How does a small protein grip a surface that mixes greasy side chains with acidic loops and exposed backbone? The site in question belongs to a Thoeris anti-defense 2-like domain-containing protein from Bacilli, and its partner is a 76-residue minibinder. All structures and binding outcomes here are computed, not measured.

Target sequence: MTFEEILPGLKAKKKYVRTGWGGAENYVQLFDTIEQNGVALEVTPYFLINVSGEGEGFSMWSPTPCDVLATDWVEVDD

Starting binder: SIPAILQLFYKDDKRFSLVVLLKRGGRFHPVRQLVFSSEEDVLRFIDEQGFEILDIEYSKEGKYNFVFYFLKRKPQ

Computed backbone of the complex, before any changes:
């Protein structure tokens, strides 16, 4: 899938990865909601990337032009 | 009012990934990421930045624990 095609799924908090990454990258996910005691706070949306190995965990992620133009996006099930 | 939020992610007690969000113009913005090797180091960071923990929210995403620290500034 293209990045344009995965955007609705990202907004629905689905997880996506590029098959061409060939590395430790597990998925990218959009975060845009933080609640305090059931009250939603205003948050600027951000992407996190989940990785494996020595750098395991989540990091802030921004798509490169290559990522935006890529066609090898696939959904990752949990 | 809350000037800052920390979003913390960890699966085990060895690696704690953290996103710092700061409030500007009524909205929280992710501005920084950090990694700590212990919860003690996270708490020390909060204290050293001049904050106290006002509230904590817990959740889970797959194998990861997510923790939100809602921070207030320390009194003078």
């Amino acid at each position: 899938m293209t990045f344009e095609e995965i955007l609705p799924g990202l907004k629905a908090k689905k997880k996506y990865v590029r098959t061409g990454w060939g590395g430790a990258e597990n998925y990218v996910q959009l975060f845009d909601t933080i609640e305090q005691n059931g009250v939603a706070l205003e948050v600027t949306p951000y992407f996190l990337i989940n990785v494996s190995g020595e750098g395991e965990g989540f990091s802030m992620w921004s798509p490169t032009p290559c990522d935006v133009l890529a066609t090898d996006w696939v959904e990752v099930d949990d | 009012s809350i000037p800052a939020i920390l979003q913390l992610f960890y699966k085990d007690d060895k690696r704690f990934s953290l996103v710092v969000l700061l409030k500007r113009g009524g909205r929280f913005h992710p501005v920084r990421q950090l990694v700590f090797s212990s919860e003690e180091d996270v708490l020390r960071f909060i204290d050293e930045q001049g904050f106290e923990i006002l509230d904590i929210e817990y959740s889970k995403e797959g194998k990861y624990n997510f923790v939100f620290y809602f921070l207030k500034r320390k009194p003078q």

Each design in this series is ranked against the baseline, the best so far, and its replacements carry forward only if it comes out ahead. Residues belong to the binder unless marked as the target's.

Problem: What does P30K+Q33Y do in strand 3?

Solution: It is predicted to destabilize the complex. Lys30 keeps proline's contacts with target Tyr46 and Met60. Tyr33 hydrogen-bonds to the target backbone at Phe58 instead of Met60, and Val19 loses target Met60. Either replacement could be responsible.

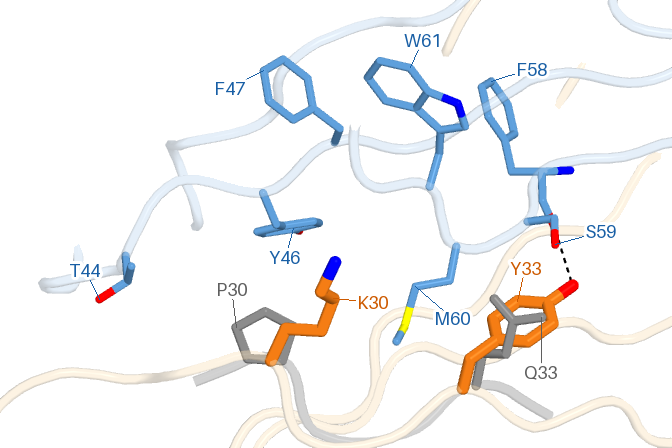
P30K+Q33Y near target Tyr46, Phe58 and Met60, with old side chains gray, new ones orange and target residues blue. Dashes in these pictures mark polar contacts in a single prediction; the text follows the consensus of the predictions, so the two can differ.

Problem: How does S17N+V35E+L54E fare across strands 2, 3 and 4?

Solution: The prediction is about level. Asn17 preserves serine's hydrogen bond to the backbone of target Phe58. Position 35 has no lasting contact and position 54 only grazes target Gln36, which may explain why both accept a charge.

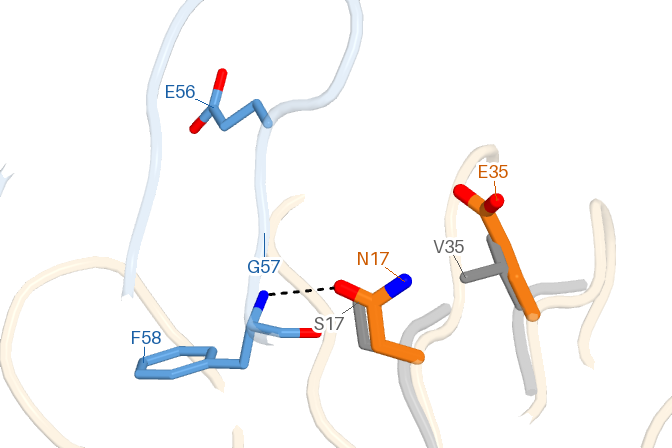
S17N and V35E, with target Glu56, Gly57 and Phe58.

Problem: What follows from R27Y in strand 3?

Solution: Predicted binding hardly changes. Arg27 lies along target Glu42, Val43 and Thr44, forming a salt bridge and a backbone hydrogen bond. Tyr27 merely rests against target Glu42, so those polar links appear dispensable.

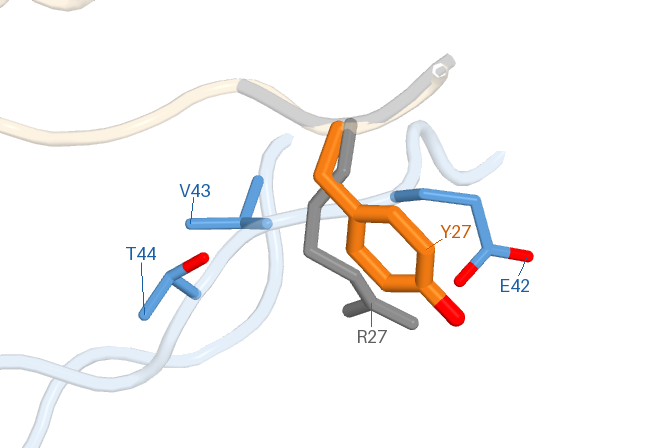
R27Y beside target Glu42, Val43 and Thr44.

Problem: Where does I5E+F9D+L21I, in strands 1 and 2, rank?

Solution: It is expected to be a far weaker binder, and cannot be reliably placed on the target. In the baseline, Ile5 meets target Ile34, Phe9 covers target Leu48 and Phe58, and Leu21 touches target Ile34 and Tyr46. Burying acids against these hydrophobic groups is probably costly, though no replacement is isolated.

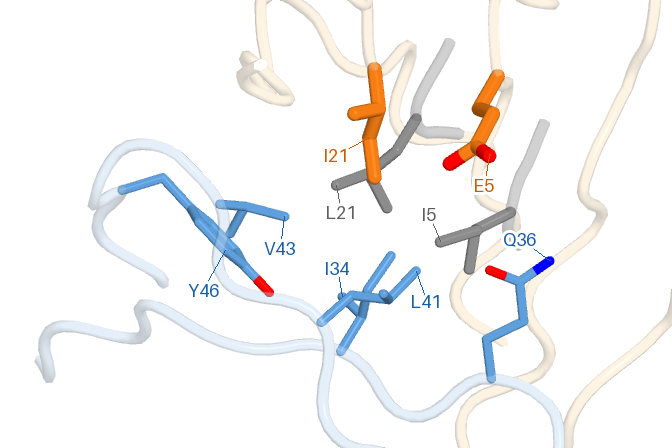
I5E and L21I, with target Ile34, Val43 and Tyr46.

Problem: What happens with K11R+P30I, in a loop and strand 3?

Solution: The design roughly ties in the prediction. Arg11 retains lysine's salt bridge to target Glu56, and Ile30 takes over proline's packing against target Tyr46 and Met60. Both preserve the local chemistry.

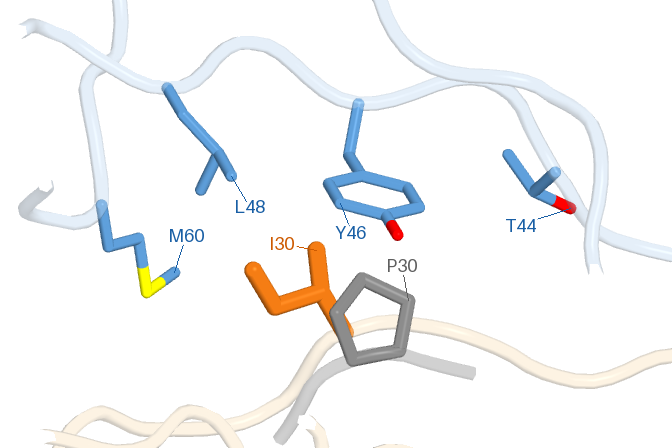
P30I near target Tyr46 and Met60.

Problem: How does E39K+F68Y, in the helix and strand 5, compare?

Solution: It is predicted to stabilize the complex and becomes the baseline. Position 39 has no persistent target contact, and either ring at 68 sits against target Ile34. Asp55 and Glu57 gain contacts with target Gln36, so the benefit may be indirect, but neither replacement can take sole credit.

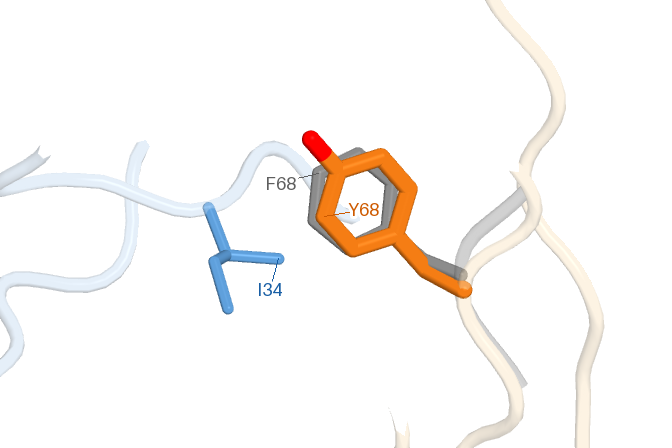
F68Y beside target Ile34.

Problem: What does L21Q+R27K+F70P do across strands 2, 3 and 5?

Solution: It comes out far behind in the prediction. Gln21 keeps target Ile34 but loses target Val43, Lys27 lacks the salt bridge, and Pro70 gives up the ring's packing against target Ile34 and Gln36. Lost hydrophobic cover and proline's poor fit within a strand are plausible causes.

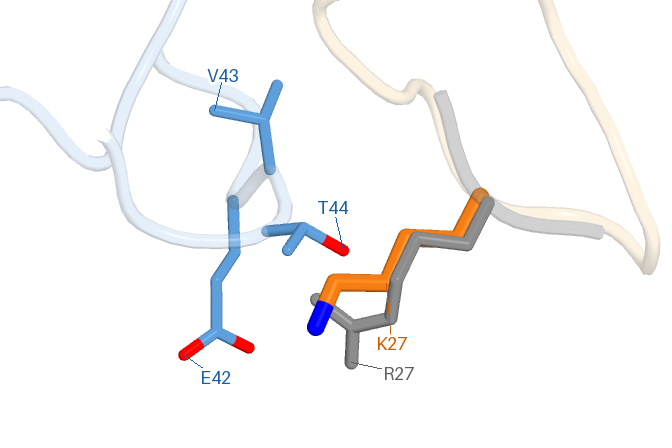
R27K beside target Glu42, Val43 and Thr44.

Problem: How does P3D+Q33D+Y68F fare in strands 1, 3 and 5?

Solution: It is expected to be a stronger binder and becomes the baseline, keeping Lys39 and restoring Phe68 against target Ile34. Position 3 stays out of regular contact. Asp33, like glutamine, touches target Ser59 and Met60 and hydrogen-bonds to the latter's backbone. Elsewhere Phe9 gains target Phe31, but the replaced residues' own contacts do not explain the gain.

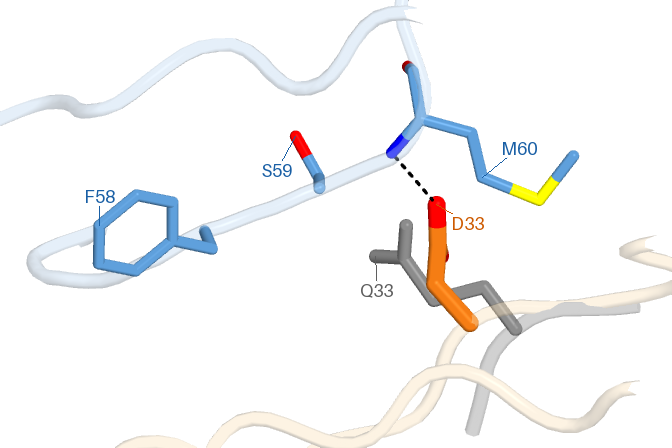
Q33D beside target Phe58, Ser59 and Met60.

Problem: What is the effect of D55N in strand 4?

Solution: Predicted stability is about the same. The side chain's hydrogen bond moves from target Asn37 to target Gln36, suggesting that a neutral polar group serves as well as an acid.

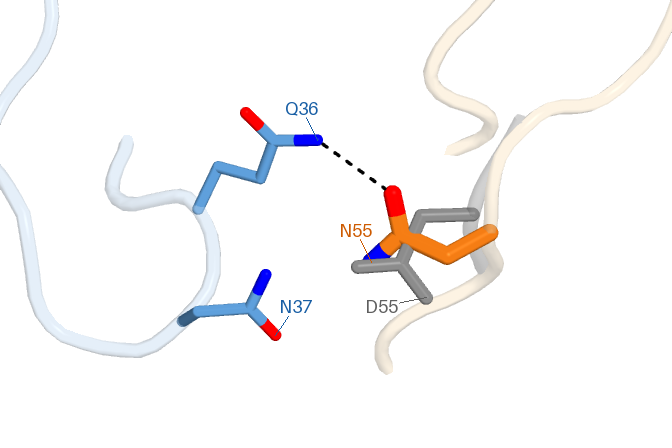
D55N near target Gln36 and Asn37.

Problem: Where does P30Y+R32I, in strand 3, rank?

Solution: It comes out behind in the prediction. Tyr30 still meets target Tyr46 and Met60, but Ile32 loses arginine's faint touch on that methionine, and Asp33 stops packing against it. The larger ring may crowd this patch, though its effect is not isolated.

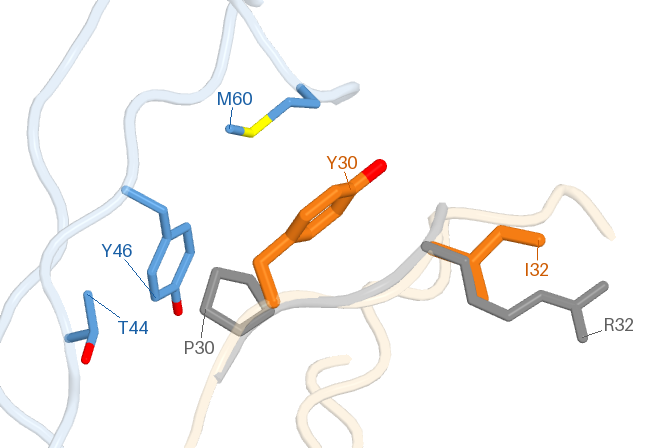
P30Y+R32I near target Thr44, Tyr46 and Met60.

Problem: What follows from H29Y+E57Y in strands 3 and 4?

Solution: The pair is predicted to destabilize the complex greatly. Tyr29 touches target Thr44 without histidine's hydrogen bond. Tyr57 only brushes target Glu35, whereas glutamate leans on target Gln36 and bonds to the backbone of target Asn37. The bulky rings seem unable to reproduce these polar links.

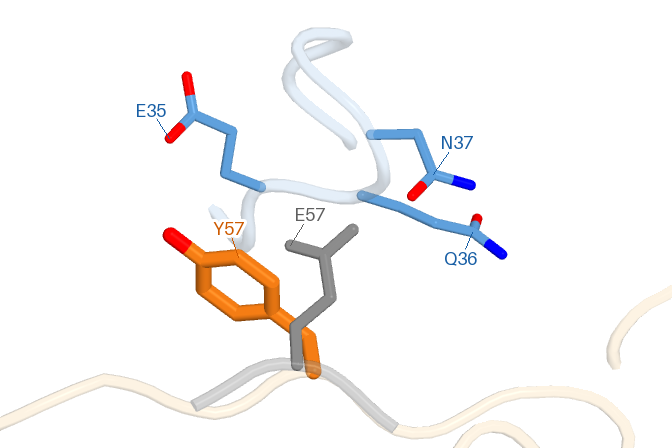
E57Y near target Glu35, Gln36 and Asn37.

Problem: What does F66V do in strand 5?

Solution: It comes out ahead in the prediction and joins the baseline. Phe66 rests against target Phe58, while Val66 has no lasting target contact. Glu61 gains packing against target Phe31 but loses its salt bridge to target Lys15. The smaller, strand-favoring valine may help its neighbors settle, although the contacts offer no clear explanation.

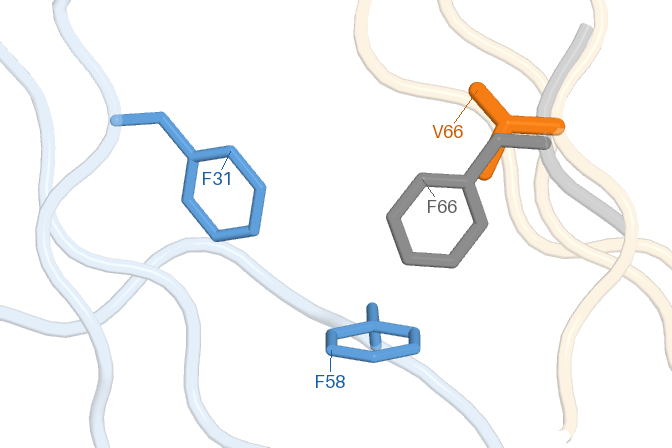
F66V with target Phe31 and Phe58.

Problem: How does F9I, in strand 1, compare?

Solution: It is expected to bind about equally well. Phe9 spans target Phe31, Leu48 and Phe58, and Ile9 reaches only the last. A smaller hydrophobic group apparently suffices here.

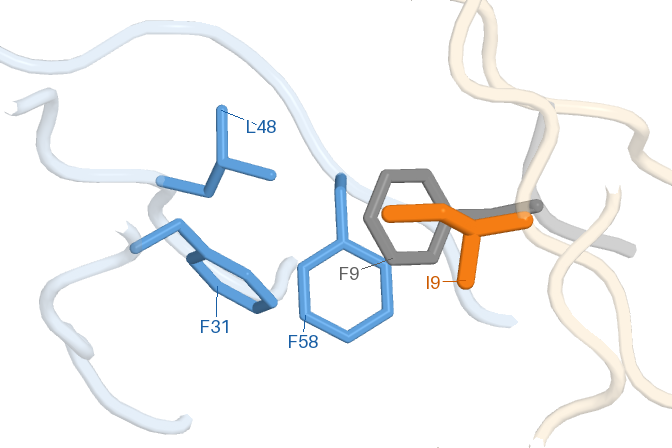
F9I near target Phe31, Leu48 and Phe58.

Problem: What happens with I2V+R32K+E57K, near the amino terminus and in strands 3 and 4?

Solution: The prediction barely moves. Positions 2 and 32 remain marginal to the interface. Lys57 hydrogen-bonds to the target backbone at Glu35 instead of Asn37, so a link to this loop may matter more than charge.

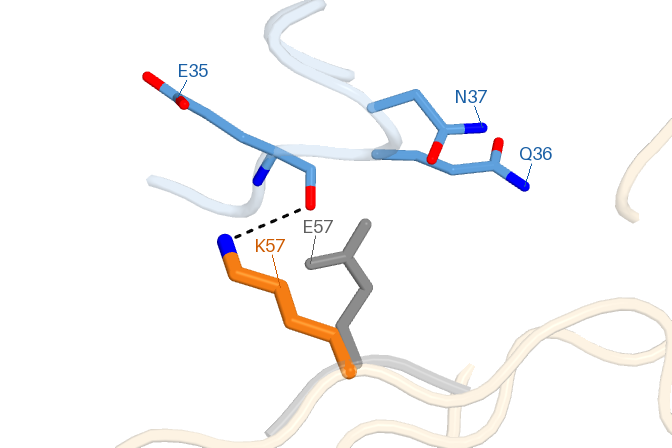
E57K near target Glu35, Gln36 and Asn37.

Problem: How does F9K+R15H+R27Q fare across strand 1, the following loop and strand 3?

Solution: A weaker binder is expected. Lys9 keeps the ring's partners but brings charge among hydrophobic groups. His15 loses arginine's hydrogen bonds to the target backbone at Glu54 and Glu56. Gln27 loses the salt bridge to target Glu42, but so does the tolerated R27Y, making positions 9 and 15 likelier causes.

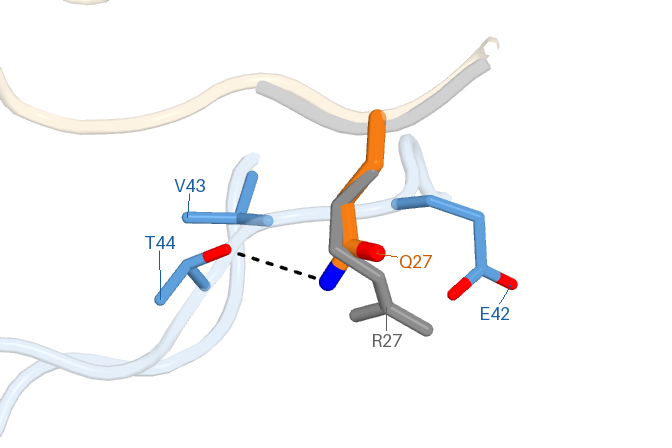
R27Q beside target Glu42, Val43 and Thr44.

Problem: Where does I5L+F9I+D33Y, in strands 1 and 3, rank?

Solution: It falls far behind in the prediction. Leu5 keeps target Ile34, and F9I is tolerated alone. Tyr33 again shifts its hydrogen bond from target Met60 to target Phe58. Both designs containing Tyr33 lose ground, which casts suspicion on it without isolating it.

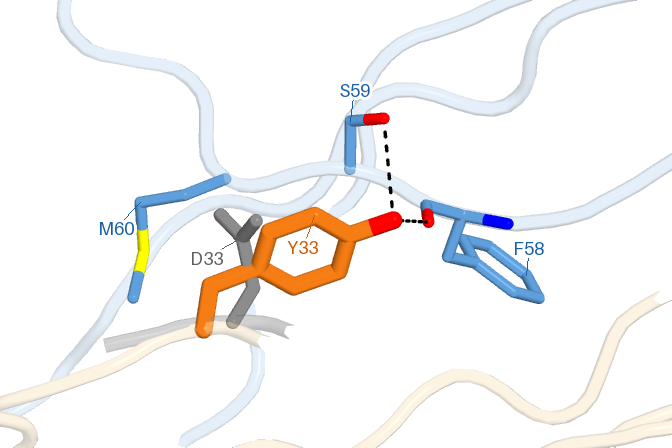
D33Y beside target Phe58, Ser59 and Met60.

Problem: What is the effect of F70Y in strand 5?

Solution: Modelled binding is essentially unchanged. Tyr70 keeps the packing against target Ile34, Gln36 and Leu41 and adds a hydrogen bond to the backbone of target Glu35. That bond may only repay the cost of stripping water from the hydroxyl.

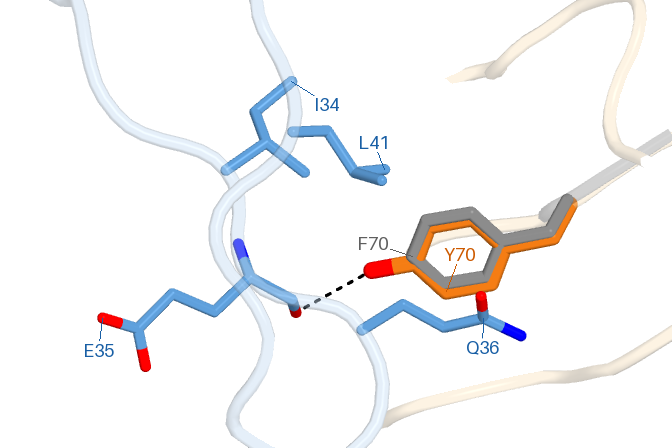
F70Y near target Ile34, Glu35, Gln36 and Leu41.

Problem: What does Q7R+F9V do in strand 1?

Solution: It is predicted to destabilize the complex. Arg7 trades glutamine's hydrogen bond to target Tyr46 for contact with target Phe31, and Val9 retains only target Phe58. Ile9 sheds the same contacts harmlessly, so the cost may lie with Arg7 or with valine's still smaller size.

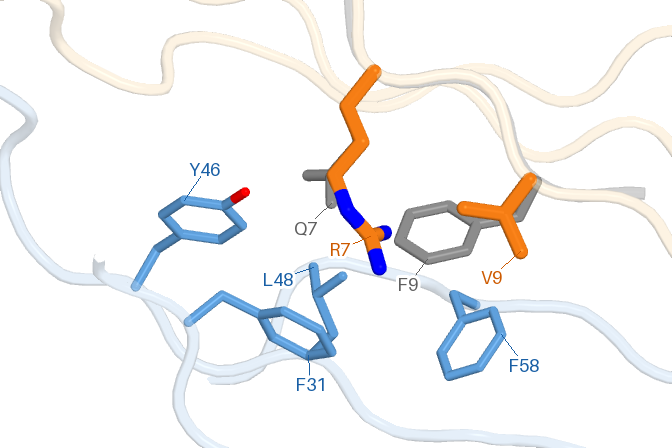
Q7R+F9V near target Phe31, Tyr46, Leu48 and Phe58.

The best design overall carries P3D+Q33D+E39K+F66V and is expected to be a far stronger binder than the start.

Final binder: SIDAILQLFYKDDKRFSLVVLLKRGGRFHPVRDLVFSSKEDVLRFIDEQGFEILDIEYSKEGKYNVVFYFLKRKPQ

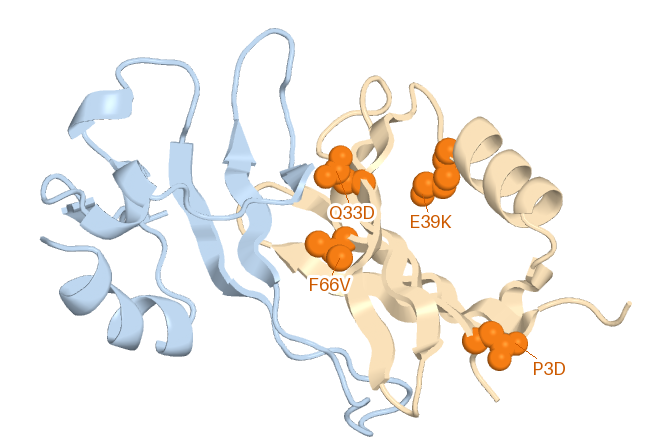
The final complex, with the target pale blue, the binder pale orange and side chains that differ from the start as orange spheres.

For this target, the predictions favor a sheet with a hydrophobic face. Ile5, Leu21, Phe68 and Phe70 gather around target Ile34, phenylalanine or isoleucine at 9 meets target Phe58, and proline or isoleucine at 30 covers target Tyr46 and Met60. At 66, valine is preferred to phenylalanine.

Around that face, they favor well-placed hydrogen bonds: Gln7 to target Tyr46, His29 to target Thr44, and Arg15, Ser17, Asp33 and Glu57 to the target backbone. Phe28 pairs its backbone with target Glu42 and Thr44, and Tyr64 bonds to target Asn50 and Glu56, though neither position is varied. Positions 17, 27, 55 and 57 allow some latitude.

The features to avoid, all inferred from combined replacements, are charges on the hydrophobic face, proline at 70, and tyrosine at 29, 30, 33 or 57.